# Tuning an antibody Fv against a Streptomyces copper ion binding protein

Target sequence: MSTQTITTYAVSGMSCGHCKATLTKVIGELDGVTGVEVDLRAGQVSVSSSTEPDDALIAEVVDEAGYEVTGRA

Starting Fv (VH and VL): VH: QVQLVQSGAEVKKPGESLKISCKGSGYTFEDHFIGWVRQKPGKGLEWVGIIDIKKDKPRYSPSFQGLVTFSADKSSSTAYLQWSSLQASDTAIYYCARGLGGKARHALDVWGQGTTVTVSS VL: QSVLTQPPSASGTPGQRVTISCSGGSSKKGLLFVNWYQQLPATAPKLLIYNSDDHASGVSDRFSGSKSGTSASLAISGLQSVDEADYFCAALDVKLRVRLFGGGTKLTVL

Co-folded model of the target and the binder:
């Protein structure tokens, strides 16, 4: 029914598998987010959402988790 | 020993400026955020905001945006909270506190003793 | 400034277990990065629990945190008179997109 949008963020500081689990959990709890995929090698996080993502909120959540959004990829 | 020591109590009149300080010791100052938290007499805690010391990047609570300025001096391990024009409603205790390193960087694990600011005519 | 919802007071007798709740506004997803602080009279707050259930350094295992859906809880087991204090939660409210403290809970040990 709803259209899904995939937005990819460049994220620095990701070095291990715990990063994937942490970011998947905290970003996945945001309203409108339907999926999260973490690519540790590329340093990227792809967010699937039913609405336009709030880049500032994503950046804040990633920052709280201990990482940094450096932009959209 | 990790410690934050704040400047002393201030009594001011409405319209005056003020800059209070928060000096950290016993840790690498720039590796931790500094948060500022207000507590009005008999009330709870309120975020004023937080500053990323390493990047010199403040983030203010919406209710304080445009009313205060955060700054820091890495060489003296000191953070500052500043008003350009105080109001009576600014009367409160202002705490600085250190965020955890690494993860959970907005969790405030070490607190200063607080600076009491009284603004009255 | 909006506040997270906490009961204004709680009480218990020595040895009992008490819980203090914390919830956001109307958001169904609720809160992220929940922290709990203890404030003894005339002192600065002290971090007890961060990230919902992790203990701050030196904090007794009598304190525990949990999060379920849209709310979070602090539990204090083996209640002692020294636990009498104000307790505040803090979190990111995902609906309001803002970090908030709870209104605080005054715990009385009877």
């Amino acid at each position: 029914m709803s259209t899904q949008t995939i937005t990819t963020y460049a994220v620095s500081g990701m070095s291990c598998g715990h990063c994937k689990a942490t970011l998947t959990k905290v970003i996945g709890e945001l309203d409108g987010v339907t999926g999260v995929e973490v690519d540790l090698r590329a340093g990227q996080v792809s967010v699937s959402s039913s609405t336009e993502p709030d880049d500032a909120l994503i950046a804040e959540v990633v920052d709280e988790a201990g990482y940094e959004v450096t932009g959209r990829a | 020993q990790v410690q934050l020591v704040q400047s002393g109590a201030e009594v001011k009149k409405p319209g005056e400026s003020l800059k209070i300080s928060c000096k950290g010791s016993g840790y690498t100052f720039e590796d931790h955020f500094i948060g500022w938290v207000r507590q009005k007499p008999g009330k709870g805690l309120e975020w004023v905001g937080i500053i990323d010391i390493k990047k010199d990047k403040p983030r203010y609570s919406p209710s304080f945006q445009g009313l205060v300025t955060f700054s820091a001096d890495k060489s003296s391990s000191t953070a500052y909270l500043q008003w350009s024009s105080l109001q009576a409603s600014d009367t409160a205790i202002y705490y600085c506190a250190r965020g955890l390193g690494g993860k959970a960087r907005h969790a405030l694990d070490v607190w200063g003793q607080g600076t009491t600011v009284t603004v009255s005519s | 400034q909006s506040v997270l919802t906490q009961p204004p007071s709680a009480s218990g007798t020595p040895g009992q277990r008490v819980t203090i709740s914390c919830s956001g506004g109307s958001s169904k997803k609720g809160l992220l990065f929940v922290n709990w602080y203890q404030q003894l009279p005339a002192t600065a707050p002290k971090l007890l629990i961060y990230n919902s259930d992790d203990h701050a350094s030196g904090v007794s295992d009598r304190f525990s945190g949990s999060k379920s859906g849209t709310s979070a809880s602090l539990a204090i087991s083996g209640l002692q008179s020294v636990d009498e204090a104000d307790y505040f939660c803090a979190a990111l409210d995902v609906k309001l997109r803002v970090r908030l403290f709870g209104g605080g809970t005054k715990l009385t040990v009877l």

The target was a copper ion binding protein from Streptomyces, possibly a single domain of it. The site lay mainly on helices, where hydrophobic V26, L57 and V61 sat among K25 and the acidic E29, E60, D63 and E64. Nearby were L30, D31 and D54 in loops and E68 in a strand.

Every structure and outcome here is a computational prediction, and none has been tested by experiment.

Binder residues carry H: for the heavy chain or L: for the light chain, and unprefixed residues belong to the target. Numbering runs sequentially along each chain. Each round mutated the template, meaning the best design up to that point, and was judged against it.

## Round 1: H:K55M/H:R59Y

The pair H:K55M/H:R59Y went into CDR-H2, and the predicted outcome was a decline in binding.

H:K55 had formed a salt bridge with E68, and H:R59 with D63. Neither methionine nor tyrosine carries a positive charge, so weaker attraction to this acidic edge is a plausible cause. The variant could not be placed reliably on the target, however, and neither mutation could be singled out. The starting design remained the template.

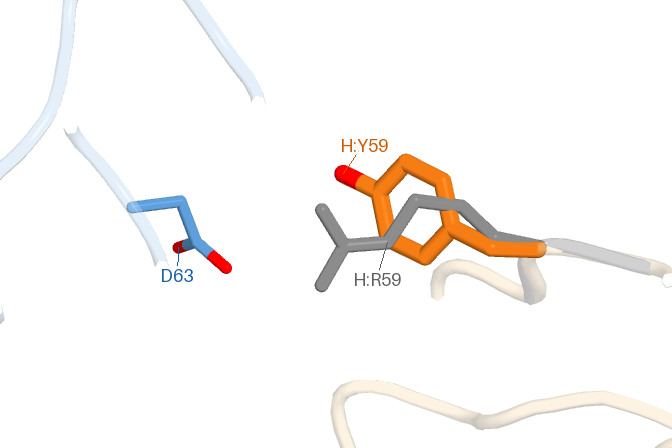
H:R59Y near target D63, with the variant overlaid on the earlier pose, the old side chain in gray, the new one in orange and the target in blue. Here and below, any dashes link polar atoms that lie close in one sampled model; the description keeps to bonds found in a majority of the models.

## Round 2: H:K103V/L:F33L

Predicted binding by H:K103V/L:F33L resembled that of the template.

In CDR-H3, H:K103 had only grazed E64, A65 and G66, and valine made similarly light contact with T22, A65 and Y67. In CDR-L1, the L:F33 ring had rested against V26, V61, E64 and A65, while the smaller leucine kept just V26 and E64.

H:H106 lost its hydrogen bond to E64, but L:L32 reached L30, and L:N51 and L:D53 engaged K25. These changes may have balanced out. Neither mutation was kept.

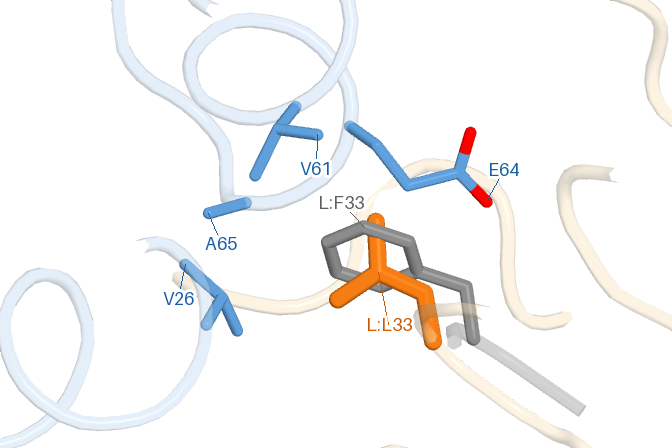
L:F33L with target V26, V61, E64 and A65.

## Round 3: L:L32V

With L:L32V, the modelled interaction with the target was preserved.

This CDR-L1 leucine had leaned on E29, whereas the shorter valine only brushed V26 and E29. The contacts from L:N51 and L:D53 to K25 appeared again, and the H:K55 salt bridge with E68 disappeared. Leucine's extra reach seemed to matter little here, and the template stayed as it was.

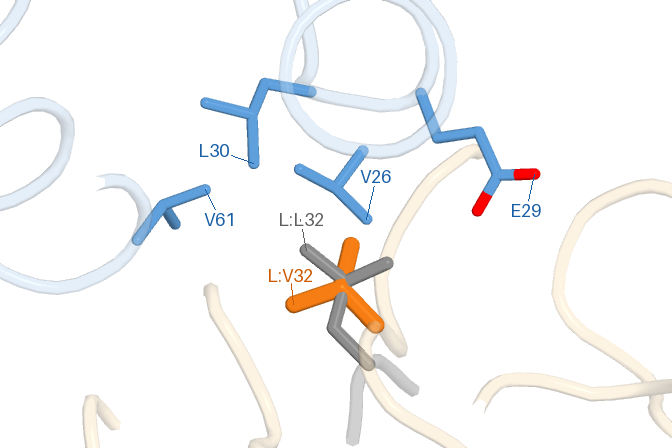
L:L32V with target V26, E29, L30 and V61.

## Round 4: L:F33P/L:R97K/L:R99H

As a binder, L:F33P/L:R97K/L:R99H was predicted to be far inferior to the template.

Along with the L:F33 ring, this variant removed arginines from CDR-L3. L:R97 had lain against L57 and paired with D54, and L:R99 had paired with E60 and E64. Lysine keeps the charge, but histidine is shorter and mostly neutral, and proline both shrinks the side chain and constrains the backbone.

No trustworthy pose emerged to show which change mattered most, and the variant was dropped.

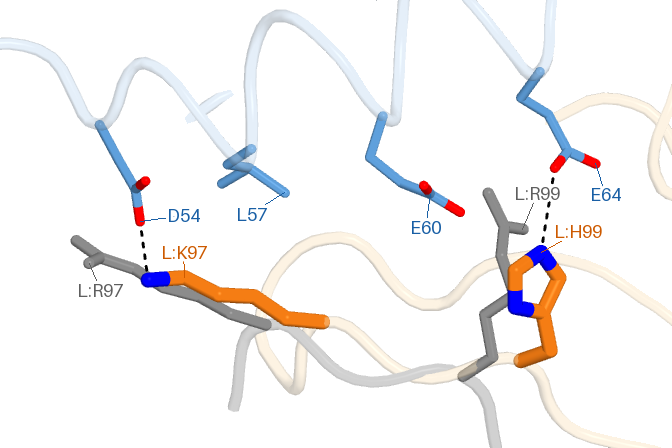
L:R97K and L:R99H with target D54, L57, E60 and E64.

## Round 5: H:F33L/H:K55Y/L:S27R

The computed effect of H:F33L/H:K55Y/L:S27R on binding was neutral.

H:F33, in CDR-H1, had only skimmed D63, and L:S27, in CDR-L1, had made no lasting contact. None of the new side chains settled on the target. Tyrosine at H:55 gave up the E68 salt bridge, while H:R105 gained contact with E64.

That bridge therefore looked dispensable, which shifted suspicion for round 1 toward H:R59Y without proving it. The template was unchanged.

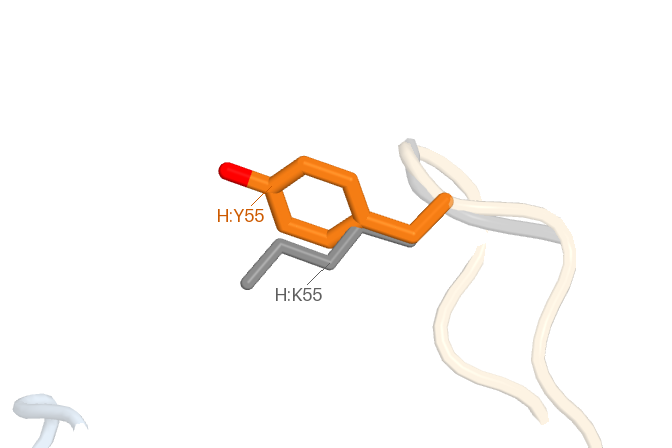
H:K55Y, with the old binder overlaid on the new pose and no target residue close enough to draw.

## Round 6: H:R105V/L:F33L

The variant H:R105V/L:F33L came out at parity in predicted affinity.

H:R105 had tied CDR-H3 to the target through a salt bridge with D63, hydrogen bonds to the D63 and Y67 backbone, and contact with G66. Valine merely grazed E64, and L:L33 again held only V26 and E64.

The Fv shifted, losing the H:H106 hydrogen bond to E64 and the L:R99 bridge to E60. Meanwhile L:N51, L:D53 and L:D54 gathered around K25, which may have compensated. The mutations were not adopted.

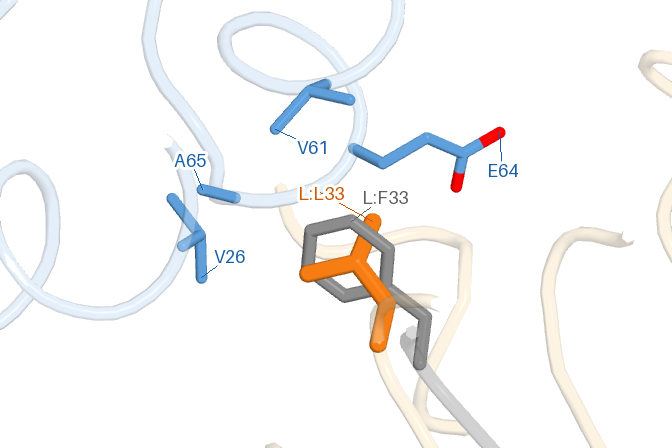
L:F33L with target V26, V61, E64 and A65.

## Round 7: L:R97S

A single mutation, L:R97S, was made in CDR-L3, with no change in predicted binding.

Serine was too short to replace arginine's salt bridge with D54 or its packing against L57, and it kept only faint contact with those residues. An exposed salt bridge can contribute little because water competes for the charges, which may have been the case here. The template kept its arginine.

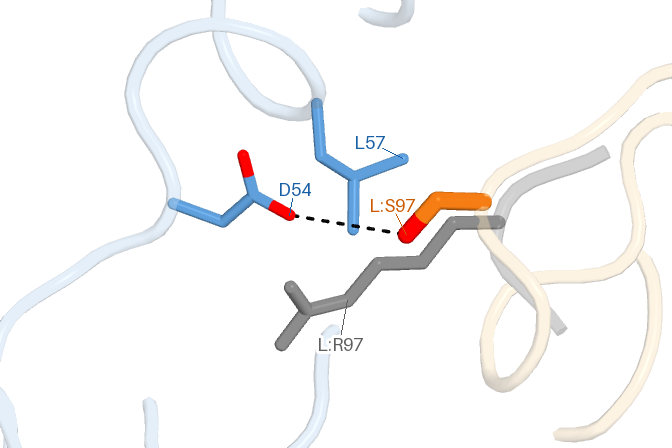
L:R97S with target D54 and L57.

## Round 8: L:R97M

Modelled binding by L:R97M was much like the template's.

Methionine, long like arginine but uncharged, lay against L57 and E60 and gave up the D54 salt bridge. Together with the serine result, this suggested that neither charge nor bulk was essential at L:97. It also made L:R97K a less likely cause of the round 4 decline. The mutation was not retained.

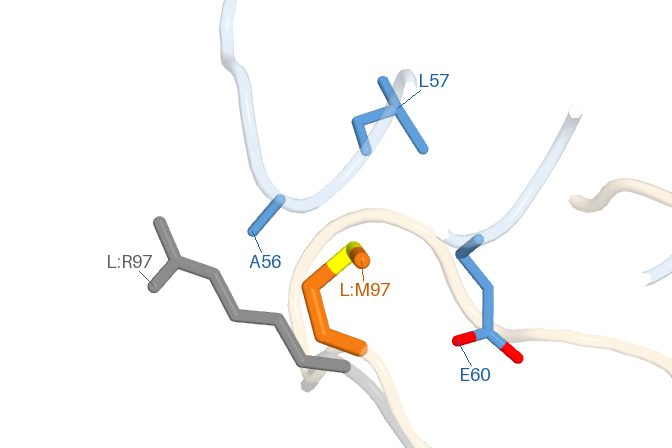
L:R97M with target A56, L57 and E60, the old binder overlaid on the new pose.

## Round 9: H:R105Y/L:L32N/L:R99D

In the H:R105Y/L:L32N/L:R99D variant, the predicted interaction was greatly weakened.

Tyrosine removed the charge that H:R105 had offered D63, and asparagine made the L:32 side chain beside E29 polar. Aspartate put a negative charge where L:R99 had paired with E60 and E64, inviting repulsion.

The variant had no dependable pose, so this remained an inference. Still, the large declines in rounds 4 and 9 both involved replacing L:R99. The template stood.

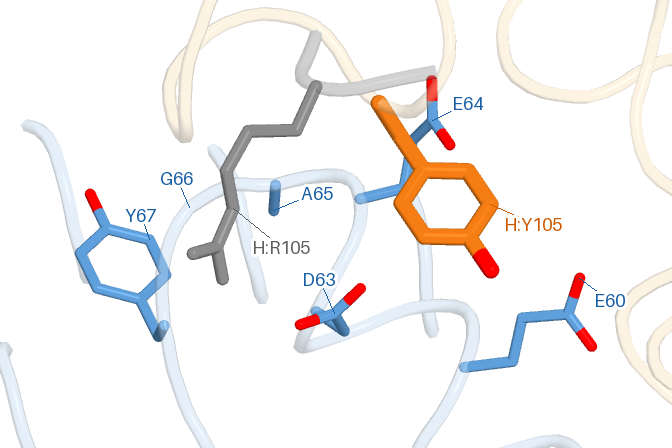
H:R105Y with target E60, D63, E64, A65, G66 and Y67, the variant overlaid on the earlier pose.

## Round 10: H:A104G

H:A104G left the binder on par with the template in predicted binding.

This CDR-H3 alanine had made a backbone-to-backbone hydrogen bond with E64. Glycine, which allows a more flexible backbone, lost that bond and stayed only loosely beside E64 and A65. Neither the methyl group nor the bond seemed critical, and alanine stayed.

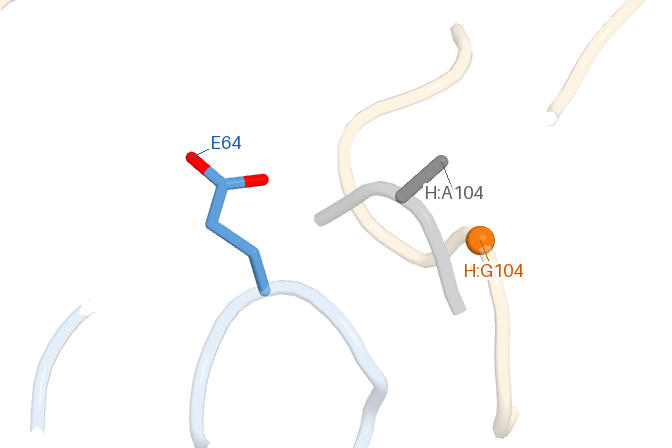
H:A104G with target E64.

## Round 11: H:K103R/H:H106Y/L:V94P

The effect of H:K103R/H:H106Y/L:V94P on computed binding was an improvement.

Where H:K103 had hovered near E64, A65 and G66, arginine reached H18 and rested against it. Tyrosine at H:106 kept histidine's packing against E64, though not its hydrogen bond. In CDR-L3, L:V94 had touched L30, and proline's nonpolar ring covered both L30 and L57.

H:R105 also gained a hydrogen bond to the G66 backbone, and L:S27 and L:K28 bonded to D31. The broader footprint may explain the gain, though no single mutation could be credited. All three entered the template.

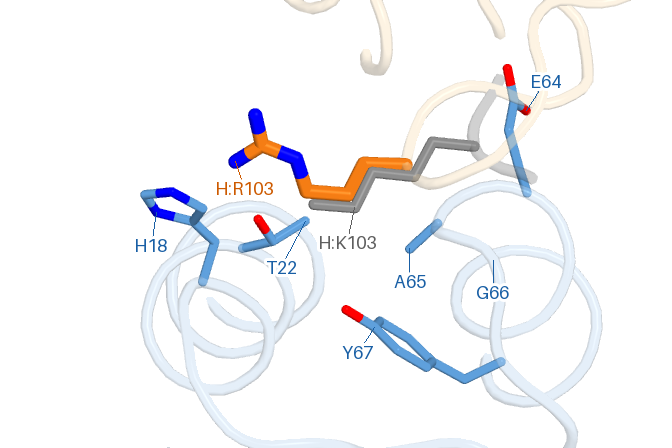
H:K103R with target H18, T22, E64, A65, G66 and Y67.

## Round 12: H:A104R/L:G30R/L:F33L

For H:A104R/L:G30R/L:F33L, predicted affinity was level with the new template.

H:A104 had by now been only loosely near E64 and A65, and arginine settled against A65. L:G30 had made no lasting contact, and its replacement just brushed G28, E29 and D31. L:L33 kept V26, V61 and E64, lost A65 and added a backbone hydrogen bond with E29.

Other gains, including L:D54 pairing with K25, came alongside losses such as the H:R103 contact with H18. Neither new arginine formed a salt bridge, suggesting that extra positive charge alone was not enough. The round 11 template remained.

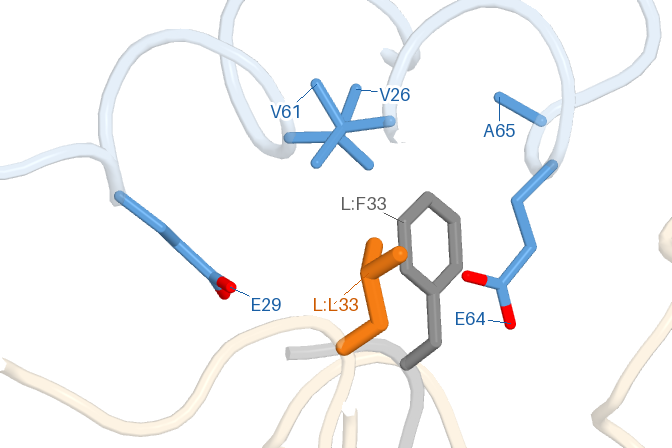
L:F33L with target V26, E29, V61, E64 and A65.

## Round 13: H:G102R

Next came H:G102R in CDR-H3, and the predicted outcome was better binding.

Glycine had sat lightly by E64, A65 and G66, and arginine only grazed C16, A65 and G66, so its own contacts did not explain the result. Its neighbors changed more: H:R103 gained a backbone-to-backbone hydrogen bond with A65, and H:R105 pressed against E64.

Replacing a flexible glycine may have steadied the loop. H:K55 lost E68, H:R105 lost its bond to G66 and L:S27 lost its bond to D31, yet the variant became the template.

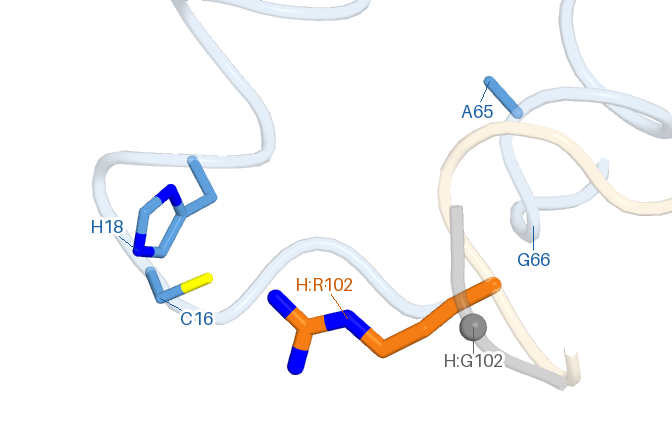
H:G102R with target C16, H18, A65 and G66.

## Round 14: H:Y106A/L:D54E

Predicted binding by H:Y106A/L:D54E surpassed that of the template.

H:Y106 had rested on E64, which alanine only skimmed. In CDR-L2, L:D54 had lacked a stable contact, and the longer glutamate just reached K25. Elsewhere, H:K55 formed a salt bridge with D63 and H:R105 bonded to the D63 backbone, while L:R99 lost its bridge to E60.

Removing the bulky ring may have let the heavy chain settle around D63, although the mutations were not tested separately. Both were carried forward.

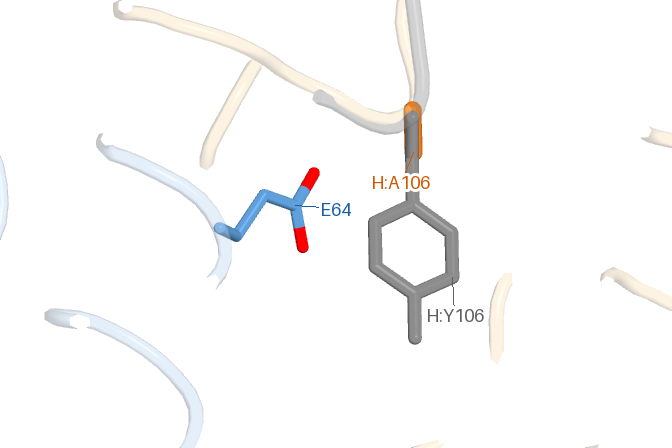
H:Y106A with target E64.

## Round 15: L:L32V/L:F33Y/L:S52A

With L:L32V/L:F33Y/L:S52A, the modelled interaction was strengthened.

L:Y33 kept phenylalanine's packing against V26, V61 and E64, and it added hydrogen bonds to the backbone of V61 and A65. L:32 moved from E29, L30 and V61 onto V26. In CDR-L2, L:A52 stayed at the fringe of K25, as serine had, and L:K29 gained contact with D31.

Tyrosine's hydroxyl offered the most direct explanation, especially since L:L32V alone had been neutral on the starting design. Its contribution was never isolated, though. All three mutations were kept.

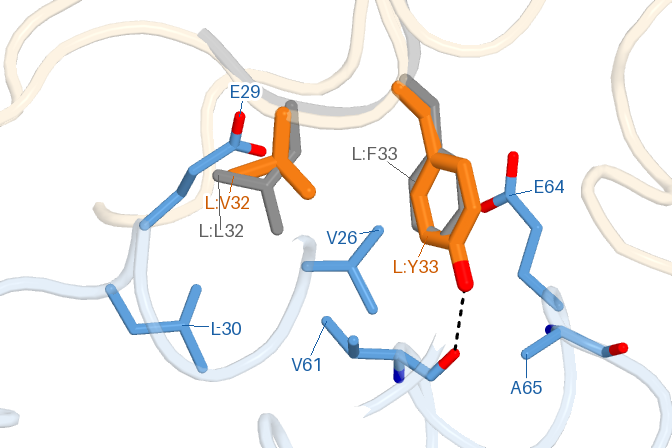
L:F33Y and L:L32V with target V26, E29, L30, V61, E64 and A65.

## The final design

The round 15 variant was the best overall, with a confidently modelled interface and far better predicted binding than the start. Its net changes were H:G102R/H:K103R/H:H106A and L:L32V/L:F33Y/L:S52A/L:D54E/L:V94P.

Final Fv: VH: QVQLVQSGAEVKKPGESLKISCKGSGYTFEDHFIGWVRQKPGKGLEWVGIIDIKKDKPRYSPSFQGLVTFSADKSSSTAYLQWSSLQASDTAIYYCARGLGRRARAALDVWGQGTTVTVSS VL: QSVLTQPPSASGTPGQRVTISCSGGSSKKGLVYVNWYQQLPATAPKLLIYNADEHASGVSDRFSGSKSGTSASLAISGLQSVDEADYFCAALDPKLRVRLFGGGTKLTVL

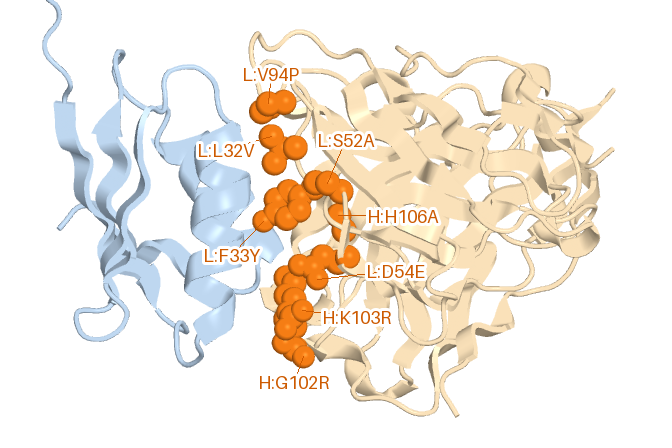
The whole final complex, with the target in pale blue, the binder in pale orange and side chains that differ from the start as orange spheres.

## What this target wants from a binder

The predictions favored nonpolar cover for the hydrophobic patch, with L:V32 on V26, L:P94 on L30 and L57, and L:Y33 on V26 and V61. Leucine was tolerated at L:33, but tyrosine also bonded to the target backbone.

Around that patch, they favored positive side chains placed within reach of the acids. In the final model, L:R99 paired with E60 and E64, H:R59 and L:R97 with E60, H:K55 and H:R105 with D63, and framework L:K67 with E29. L:K28 and L:K29 held D31, while the basic K25 took an acidic partner, L:D53. Not every bridge was essential, since H:55, H:105 and L:97 each lost their charge in variants with unchanged predicted binding.

In CDR-H3, arginine at H:102 was the only single mutation that improved predicted binding. The best design combined it with H:R103, which reached H18, and a small alanine at H:106.

The predictions argued against stripping both H:K55 and H:R59 of their charge, and for caution over replacing L:R99 or putting proline at L:33, although that evidence came only from combined mutations. Acids facing E60, D63 and E64 looked risky too, and H:D52 remained close to D63 as a possible source of repulsion.